# A minibinder against a cyanovirin-N domain, mutant by mutant

The starting design is a 93-residue minibinder that lays its second strand alongside a strand of its target, a cyanovirin-N domain-containing protein from Aspergillaceae. Every structure and effect described here comes from computational prediction, not measurement.

Target sequence: MSSFAESSRDVRIENRGPETWLVCEAQAEDGSWQPAEINLDDVIGNDDGWFSRDTTGFTQSADDITFEFRGSEPWLEAELPTRDGGSRGRQGINLGLHITNNDGNLEWYVSIEIYHWGH

Starting design: MYIPRVEFPKMRSKEEVRKRLKEAIEAIKEFAKEHGVNLRVIVSRKSPRKFRHFLLKIEVFSPSSPPIELTSESDKLLKELKEYLIKKFGLNQ

This is the structural model for those sequences.
């Protein structure tokens, strides 16, 4: 699964109330550039100070939420409190491992490997 | 190469999405065990704020020692899996 970043431009985050949105123009299969967005609080949470995939609501507890490219990779970073109110230092998640561009639309994905012996 | 796409239509809640996804993964695990194949399942969710559906893309993979021809037999097996999932979950595809 390829990253959305390879076929997207003007990539940024936007605060929308209690939610952080990833916003860009994503290139459709016909070559046109489509406005595209995904609500990161629908797919990312805070689990004891770690970014948690396939959960929700990280923004509510996060501080200093930033987005930047590190090379070609689209990184989301924040300070995430632990359950005890402590810190693990600044946390990051590579959105390029979880977001793809499907014909001008952003989609969240995870990959699950199933082995025939049950693992 | 055939890569089946199995779409689960919009559901009533995010809790139902989690439940149906779990059921689908368990069904795929059973199919993998029955047919002696390793399956990679890519779960995609659309971006809209209120999306409550998911798409599965399913591949046969070989971890290190593939014993069978993966092109033609894989395609046949993946077509059977797609038909199985459609029937089991009542999908319109």
């Amino acid at each position: 699964m390829s990253s959305f970043a390879e076929s997207s431009r003007d990539v940024r985050i936007e605060n929308r109330g209690p939610e952080t949105w990833l916003v860009c123009e994503a290139q459709a299969e016909d070559g046109s550039w489509q406005p595209a967005e995904i609500n990161l609080d629908d797919v990312i949470g805070n689990d004891d100070g770690w970014f948690s995939r396939d959960t929700t609501g990280f923004t509510q507890s996060a501080d200093d939420i930033t987005f930047e490219f590190r090379g070609s990779e689209p990184w989301l970073e924040a300070e995430l409190p632990t359950r005890d109110g402590g810190s693990r230092g600044r946390q990051g998640i590579n959105l390029g491992l979880h977001i793809t561009n499907n014909d001008g639309n952003l989609e969240w994905y995870v990959s699950i490997e199933i082995y025939h012996w049950g693992h | 190469m055939y890569i089946p796409r199995v779409e689960f239509p919009k559901m009533r809640s995010k809790e139902e999405v989690r439940k149906r996804l779990k059921e689908a993964i368990e069904a795929i695990k059973e199919f993998a065990k029955e047919h002696g194949v390793n399956l990679r399942v890519i779960v995609s969710r659309k971006s809209p704020r209120k999306f409550r559906h998911f798409l599965l893309k399913i591949e046969v993979f070989s971890p290190s020692s593939p014993p069978i021809e993966l092109t033609s037999e894989s395609d046949k097996l993946l077509k059977e899996l797609k038909e199985y999932l459609i029937k089991k979950f009542g999908l319109n595809q």

The binder's Leu39, Val41, Val43 and Arg45 form backbone hydrogen bonds with the target's Ile114, Ile112, Val110 and Trp108, respectively. From the binder's first helix, Ile25 rests on target Ile112, and Ile28 and Lys29 on target Ile114. Each mutant is compared with the parent sequence, meaning the best design so far. Mutated residues always belong to the binder.

## Lysine in place of Arg49

Does it matter which positive residue occupies this loop position? The mutation is predicted to be harmless, with no real gain. Arginine lies against target Trp21, while lysine lies against Glu37, apparently an even trade. The parent sequence stays.

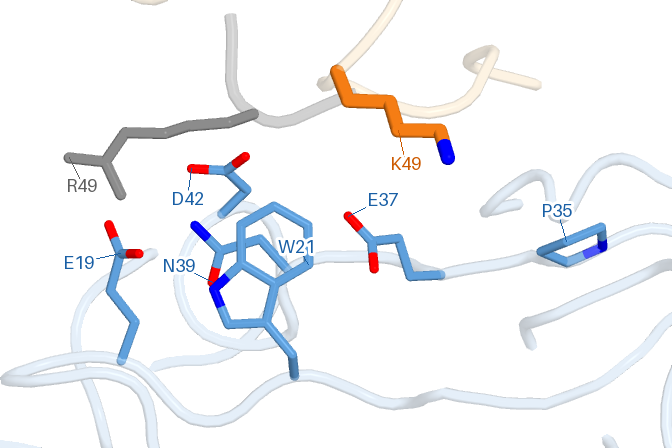
Lysine in place of Arg49 near target Trp21 and Glu37, with the old side chain gray, the new one orange and target residues blue. These views use one predicted model apiece and draw its polar contacts as dashes; the description keeps to bonds found in a majority of the models.

## Leucine in place of Ile28

What does moving a branch on this helix side chain do? The modelled interaction is about the same. Both isomers cover target Ile114, suggesting that either hydrophobic shape serves, although binder Arg40 loses its packing against target Glu113. Ile28 is kept.

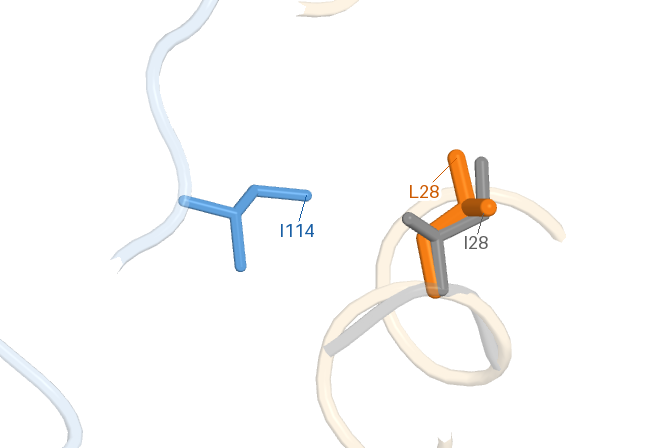
Leucine in place of Ile28 by target Ile114, with the old binder superimposed on the new pose.

## Valine in place of Ser44

How does a nonpolar side chain fare here on the pairing strand? It is predicted to boost binding greatly. Serine only grazes the target, whereas valine settles against Glu107, and binder Arg45 gains contact with target Trp108. Valine's extra nonpolar surface and its preference for strands may both contribute. This mutant becomes the parent sequence.

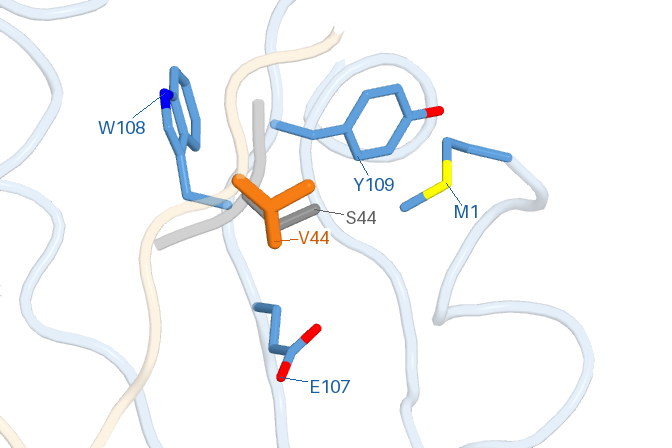
Valine in place of Ser44, with target Glu107, Trp108 and Tyr109.

## Glutamate in place of Val43

Can the neighboring strand position take a charge? The mutation is predicted to be very harmful. Valine both pairs with and packs against target Val110; with glutamate, no reliable bound arrangement emerges. Burying a carboxylate against a hydrophobic partner is probably too costly, and valine stays.

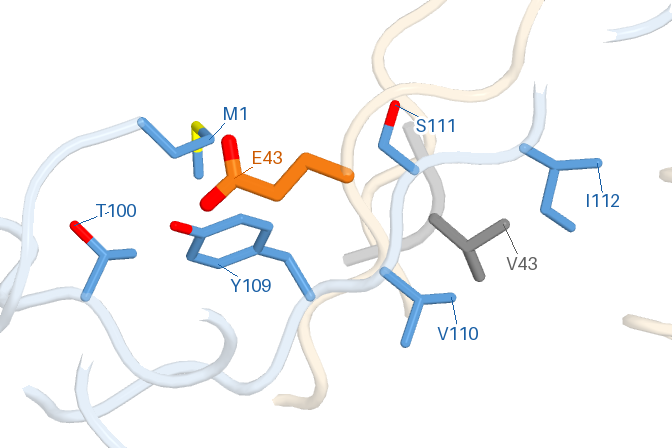
Glutamate in place of Val43, overlaid on the earlier pose near target Val110 and Ile112.

## Leucine in place of Phe61

Does this loop position need an aromatic ring? The swap is predicted to be harmless, though not helpful. Leucine touches target Glu113 and Tyr115 just as phenylalanine does, and binder Asn38 picks up target Trp117. Nonpolar bulk seems sufficient. The parent sequence is unchanged.

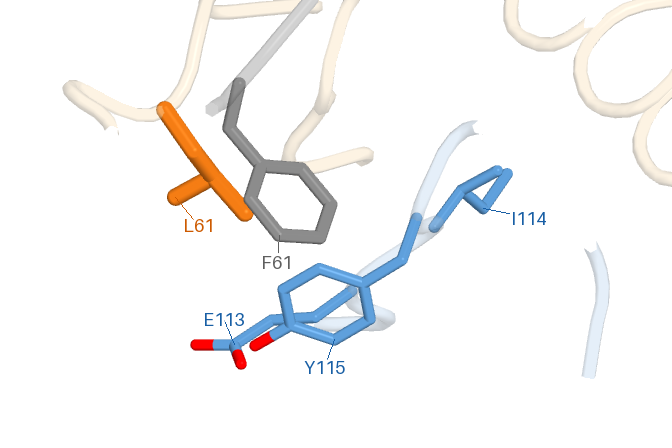
Leucine in place of Phe61, beside target Glu113 and Tyr115.

## Proline in place of Ile25, glutamate in place of Val37

What follows from changing the first helix and the next loop together? The modelled interaction gets much weaker. Ile25 had covered target Ile112, while Val37 only brushed Ile114 and His116; the mutant has no dependable pose. A helix-disrupting proline is a plausible culprit, but neither mutation is tested alone. Both are dropped.

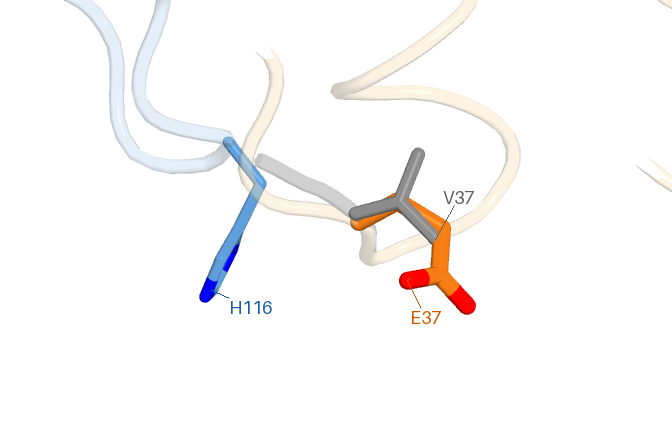
Glutamate in place of Val37, overlaid on the earlier pose near target His116.

## Glutamate in place of Leu21, phenylalanine in place of Val41

How about a charge in the helix and a ring on the strand? The pair is predicted to diminish binding sharply and is discarded. Leu21 had scarcely reached target Asp54, and Val41 had paired with Ile112; now the binder cannot be placed with confidence. The ring may crowd the interface, or the charge may unsettle the helix.

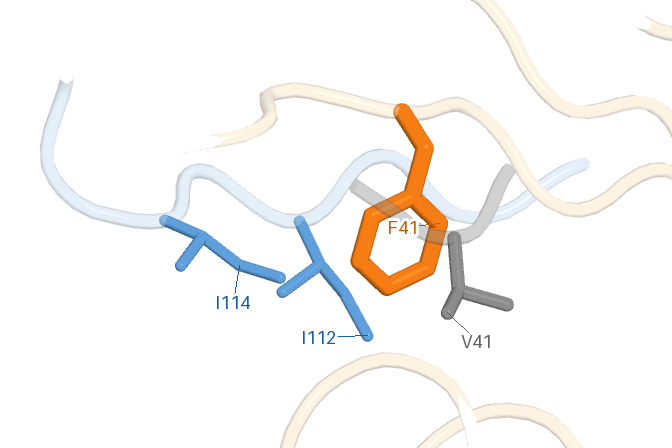
Phenylalanine in place of Val41, with target Ile112 and Ile114.

## Serine in place of Lys14, threonine in place of Pro48

What happens when both the helix and the strand's far end receive a hydroxyl? The modelled interaction gets stronger, and this becomes the parent sequence.

Serine gives up lysine's salt bridge to target Asp42, and threonine only skims Trp21, where proline had no consistent contact. However, binder Ser47 now hydrogen-bonds to and packs against Asp42, while binder Arg45 loses a salt bridge to target Asp54 but meets the target's Val43. Removing proline may let the strand settle, though the credit cannot be divided.

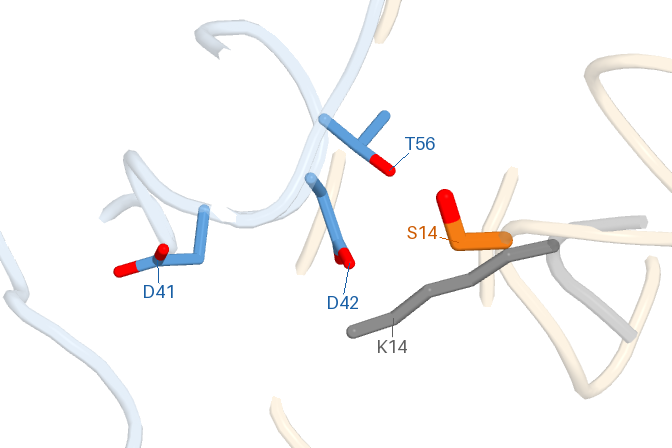
Serine in place of Lys14, near target Asp42 and Thr56.

## Isoleucine in place of both Ala32 and Val41

Is more hydrophobic bulk welcome in the helix and strand? Together these mutations are predicted to be harmful and are not kept. Both isoleucines press on target Ile114, which Ala32 had hardly touched, and position 41 keeps its backbone bond to Ile112. The added contacts do not explain the loss; crowding is one possibility.

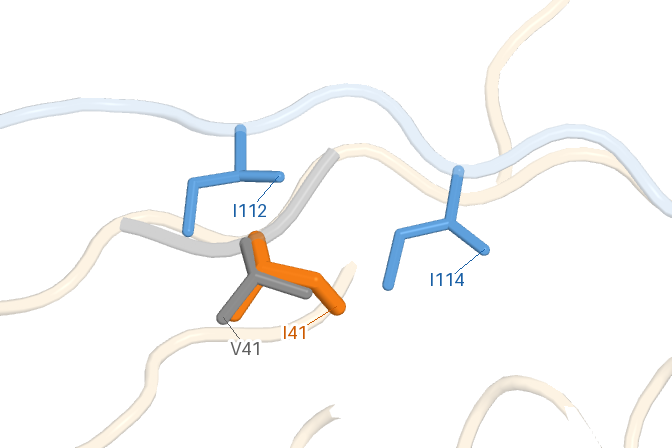
Isoleucine in place of Val41, beside target Ile112 and Ile114.

## Glutamate in place of Ser14, asparagine in place of Val43

What about an acid in the helix and an amide on the strand? The modelled interaction becomes far weaker, with no trustworthy pose, so the parent sequence stands. Asparagine is a poor chemical match for valine's partner, target Val110. Glutamate might also repel target Asp42, which Ser14 had lightly touched.

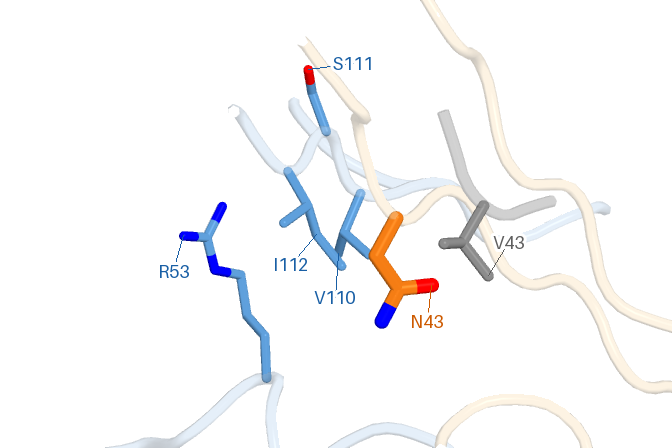
Asparagine in place of Val43, overlaid on the earlier pose near target Val110 and Ile112.

## Arginine in place of Val44, tyrosine in place of Arg49

Can a positive charge move from the loop to the strand? This is predicted to diminish binding, and neither mutation is retained. Arg44 turns valine's packing on target Glu107 into a salt bridge and still touches Tyr109. Tyr49 makes no lasting contact, giving up a salt bridge to target Glu37 while relieving a like-charge approach to Arg16. Either change could be responsible.

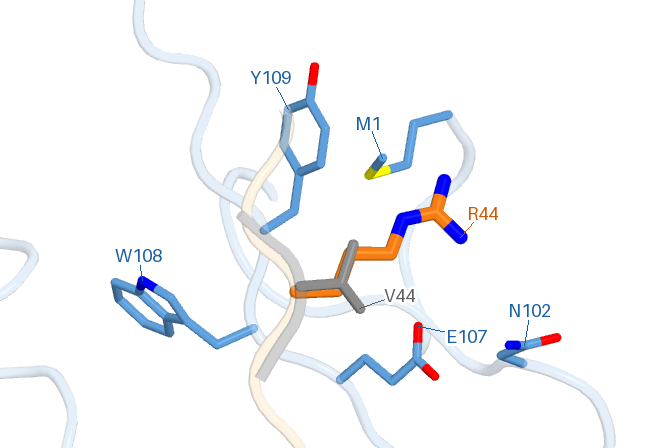
Arginine in place of Val44, with target Glu107 and Tyr109.

## Glutamine in place of Arg40

Will a neutral side chain do at this strand position? The modelled interaction gets weaker. A salt bridge to target Glu113 gives way to a hydrogen bond with Ser111, and binder Ile42 loses contact with target Tyr109. The charge pair appears more valuable, and Arg40 stays.

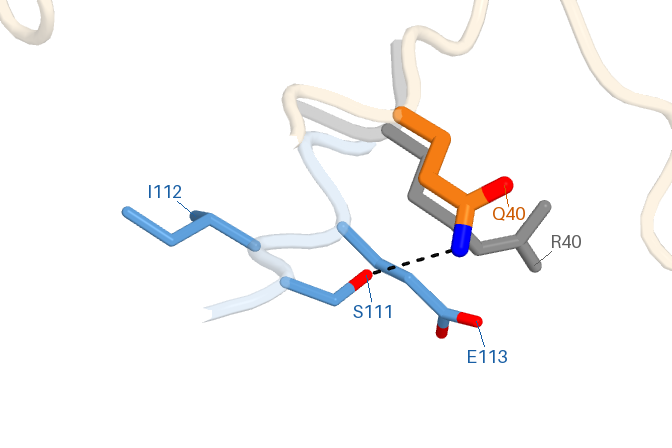
Glutamine in place of Arg40, near target Ser111 and Glu113.

## Lysine in place of Glu34, glutamine in place of Arg45

What comes of reversing one charge and removing another? The combination is predicted to be helpful and becomes the parent sequence. Helix position 34 has no steady target contact in either form. Gln45 keeps the backbone bond to target Trp108 and contact with the target's Val43, but loses arginine's packing on Trp108 and hydrogen bond to the Asp42 backbone. These contacts leave the gain unexplained.

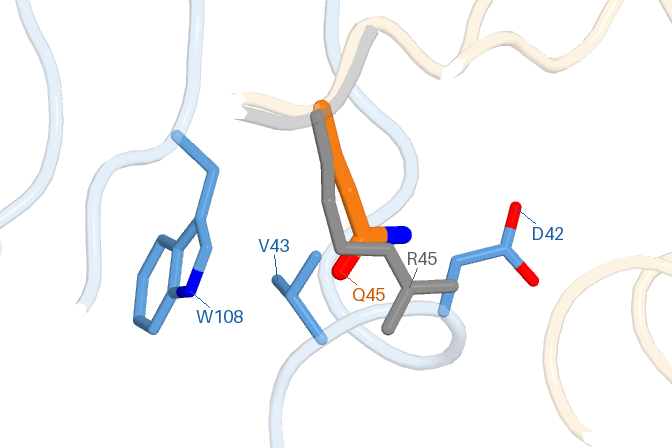
Glutamine in place of Arg45, with target Asp42, Val43 and Trp108.

## Isoleucine in place of Leu39, threonine in place of Val43

Are two similarly sized substitutes interchangeable with the strand's originals? They are predicted to be very harmful and are set aside. Both backbone pairings survive, but threonine trades valine's packing on target Val110 for a hydrogen bond to its backbone. Binder Thr48 also loses target Glu37, while Arg40 gains packing on Glu113. Polarity at position 43 again looks costly, although Ile39 may contribute.

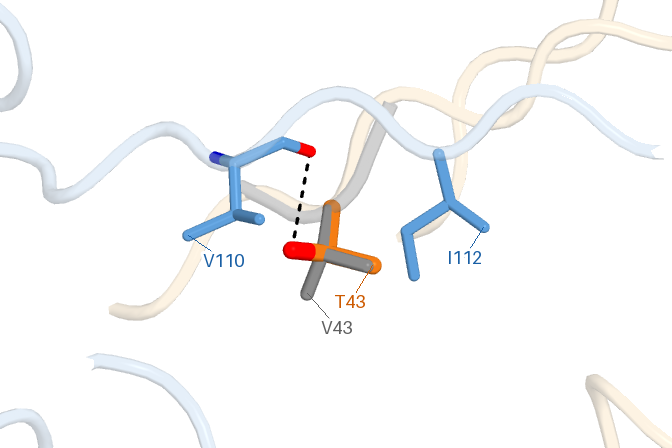
Threonine in place of Val43, beside target Val110 and Ile112.

## Glycine in place of Val41

Does a residue that pairs through its backbone need a side chain? Removing it is predicted to diminish binding severely. Valine bonds to target Ile112, whereas the glycine mutant finds no convincing pose. Glycine's flexibility probably undermines the strand, so valine remains.

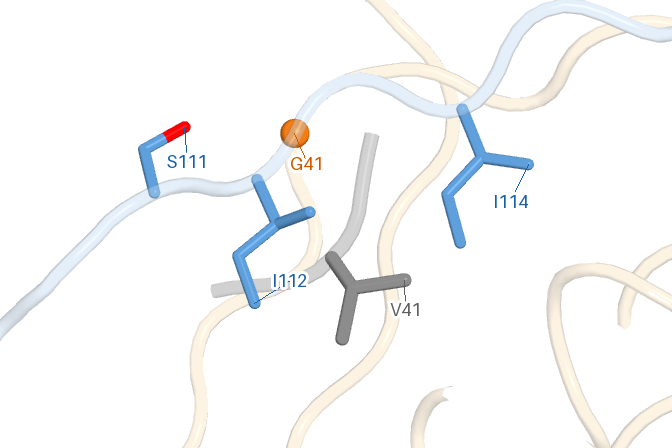
Glycine in place of Val41, overlaid on the earlier pose near target Ile112 and Ile114.

## Arginine in place of Lys33, glutamine in place of Arg52

How do changes to basic residues in the helix and third strand play out? The modelled interaction weakens greatly, and both are rejected. Position 33 barely reaches target His116 either way. Gln52 reduces a salt bridge with target Asp42 to a hydrogen bond, and binder Val43, Val44 and Ser47 lose contacts with target Val110, Tyr109 and Asn39, respectively. Arg52 may anchor this end, though it is not tested separately.

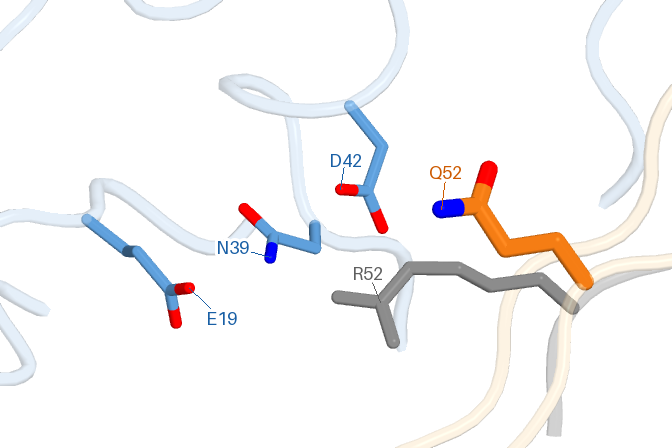
Glutamine in place of Arg52, with target Asn39 and Asp42.

## Lysine in place of Ala32

What does a long, charged side chain do at this helix position? It is predicted to be very harmful. Unlike alanine, lysine packs against target Ile114 and His116 and hydrogen-bonds to the Tyr115 backbone. Yet despite some other new contacts, binder Ile28 loses target Ile114, Val44 loses Tyr109, and Ser47 loses Asn39. The bulk may shift the whole binder. Alanine stays.

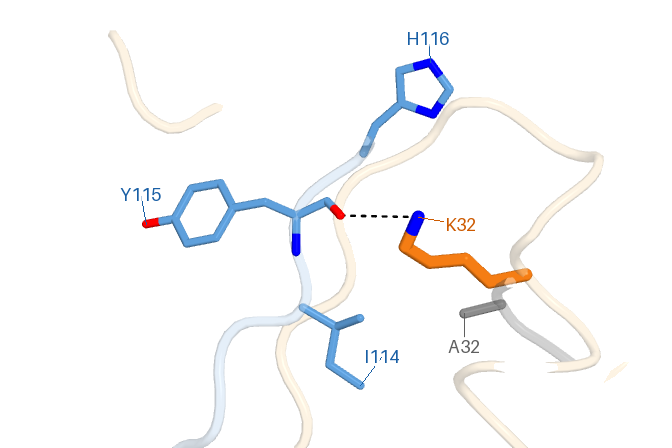
Lysine in place of Ala32, by target Ile114, Tyr115 and His116.

## Arginine in place of Val44

How does this mutation behave alone, in the current parent sequence? The modelled interaction gets much weaker, so valine is kept. Arginine bridges to target Glu107 but loses valine's packing there and on Tyr109. Binder Lys46 also loses its own salt bridge to Glu107, and Thr48 its contact with Glu37. The new charge pair seems merely to displace an existing one.

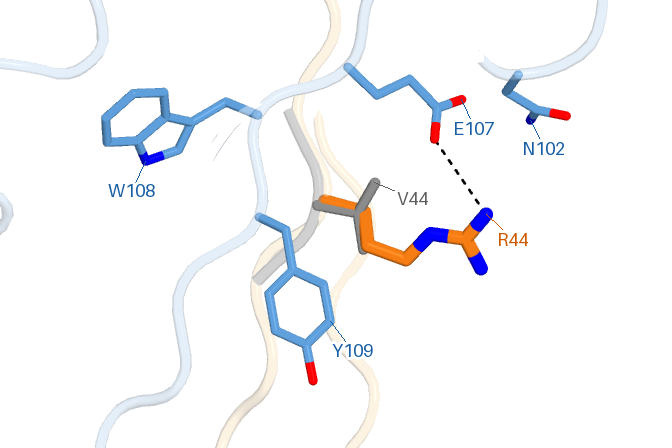
Arginine in place of Val44, near target Glu107, Trp108 and Tyr109.

## Arginine in place of both Lys29 and Asn38

Do arginines suit this helix and loop? The pair is predicted to diminish binding and is not carried forward. Position 29 still touches target Ile114 and position 38 still touches Tyr115, but asparagine's hydrogen bond to the His116 backbone disappears, which may account for the loss.

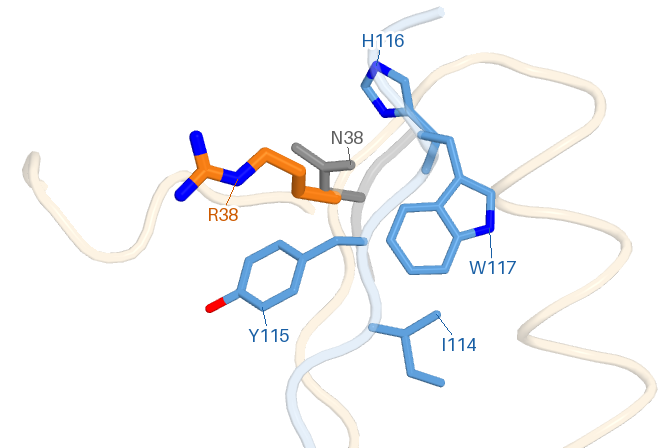
Arginine in place of Asn38, with target Tyr115 and His116.

## What this target asks of a binder

The best design carries Ser14, Lys34, Val44, Gln45 and Thr48. It is predicted to bind far more strongly than the starting design, with a confidently modelled interface.

Final design: MYIPRVEFPKMRSSEEVRKRLKEAIEAIKEFAKKHGVNLRVIVVQKSTRKFRHFLLKIEVFSPSSPPIELTSESDKLLKELKEYLIKKFGLNQ

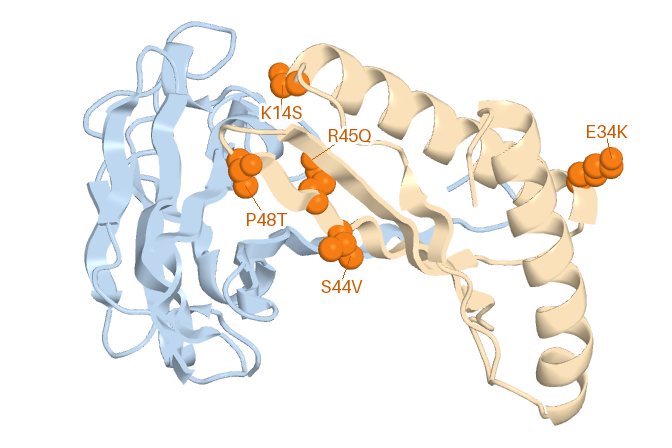
The final complex, with the target pale blue, the binder pale orange and side chains that differ from the start as orange spheres.

The predictions favor a binder strand paired with target residues 108 to 114, with valine at binder positions 41, 43 and 44. Binder Ile25 and a hydrophobic residue at 28 cover target Ile112 and Ile114, while phenylalanine or leucine at 61 meets Tyr115. Around this core, they favor binder Arg40 opposite target Glu113 and, less certainly, Lys46 opposite Glu107, Ser47 and Arg52 at Asp42, and Asn38 at the His116 backbone.

They disfavor polar residues at binder position 43, glycine at 41, arginine at 44 and lysine at 32. Paired mutations also caution against extra bulk at 32 or 41 and proline at 25. In these models, a new contact is rarely worth disturbing the fit along the strand.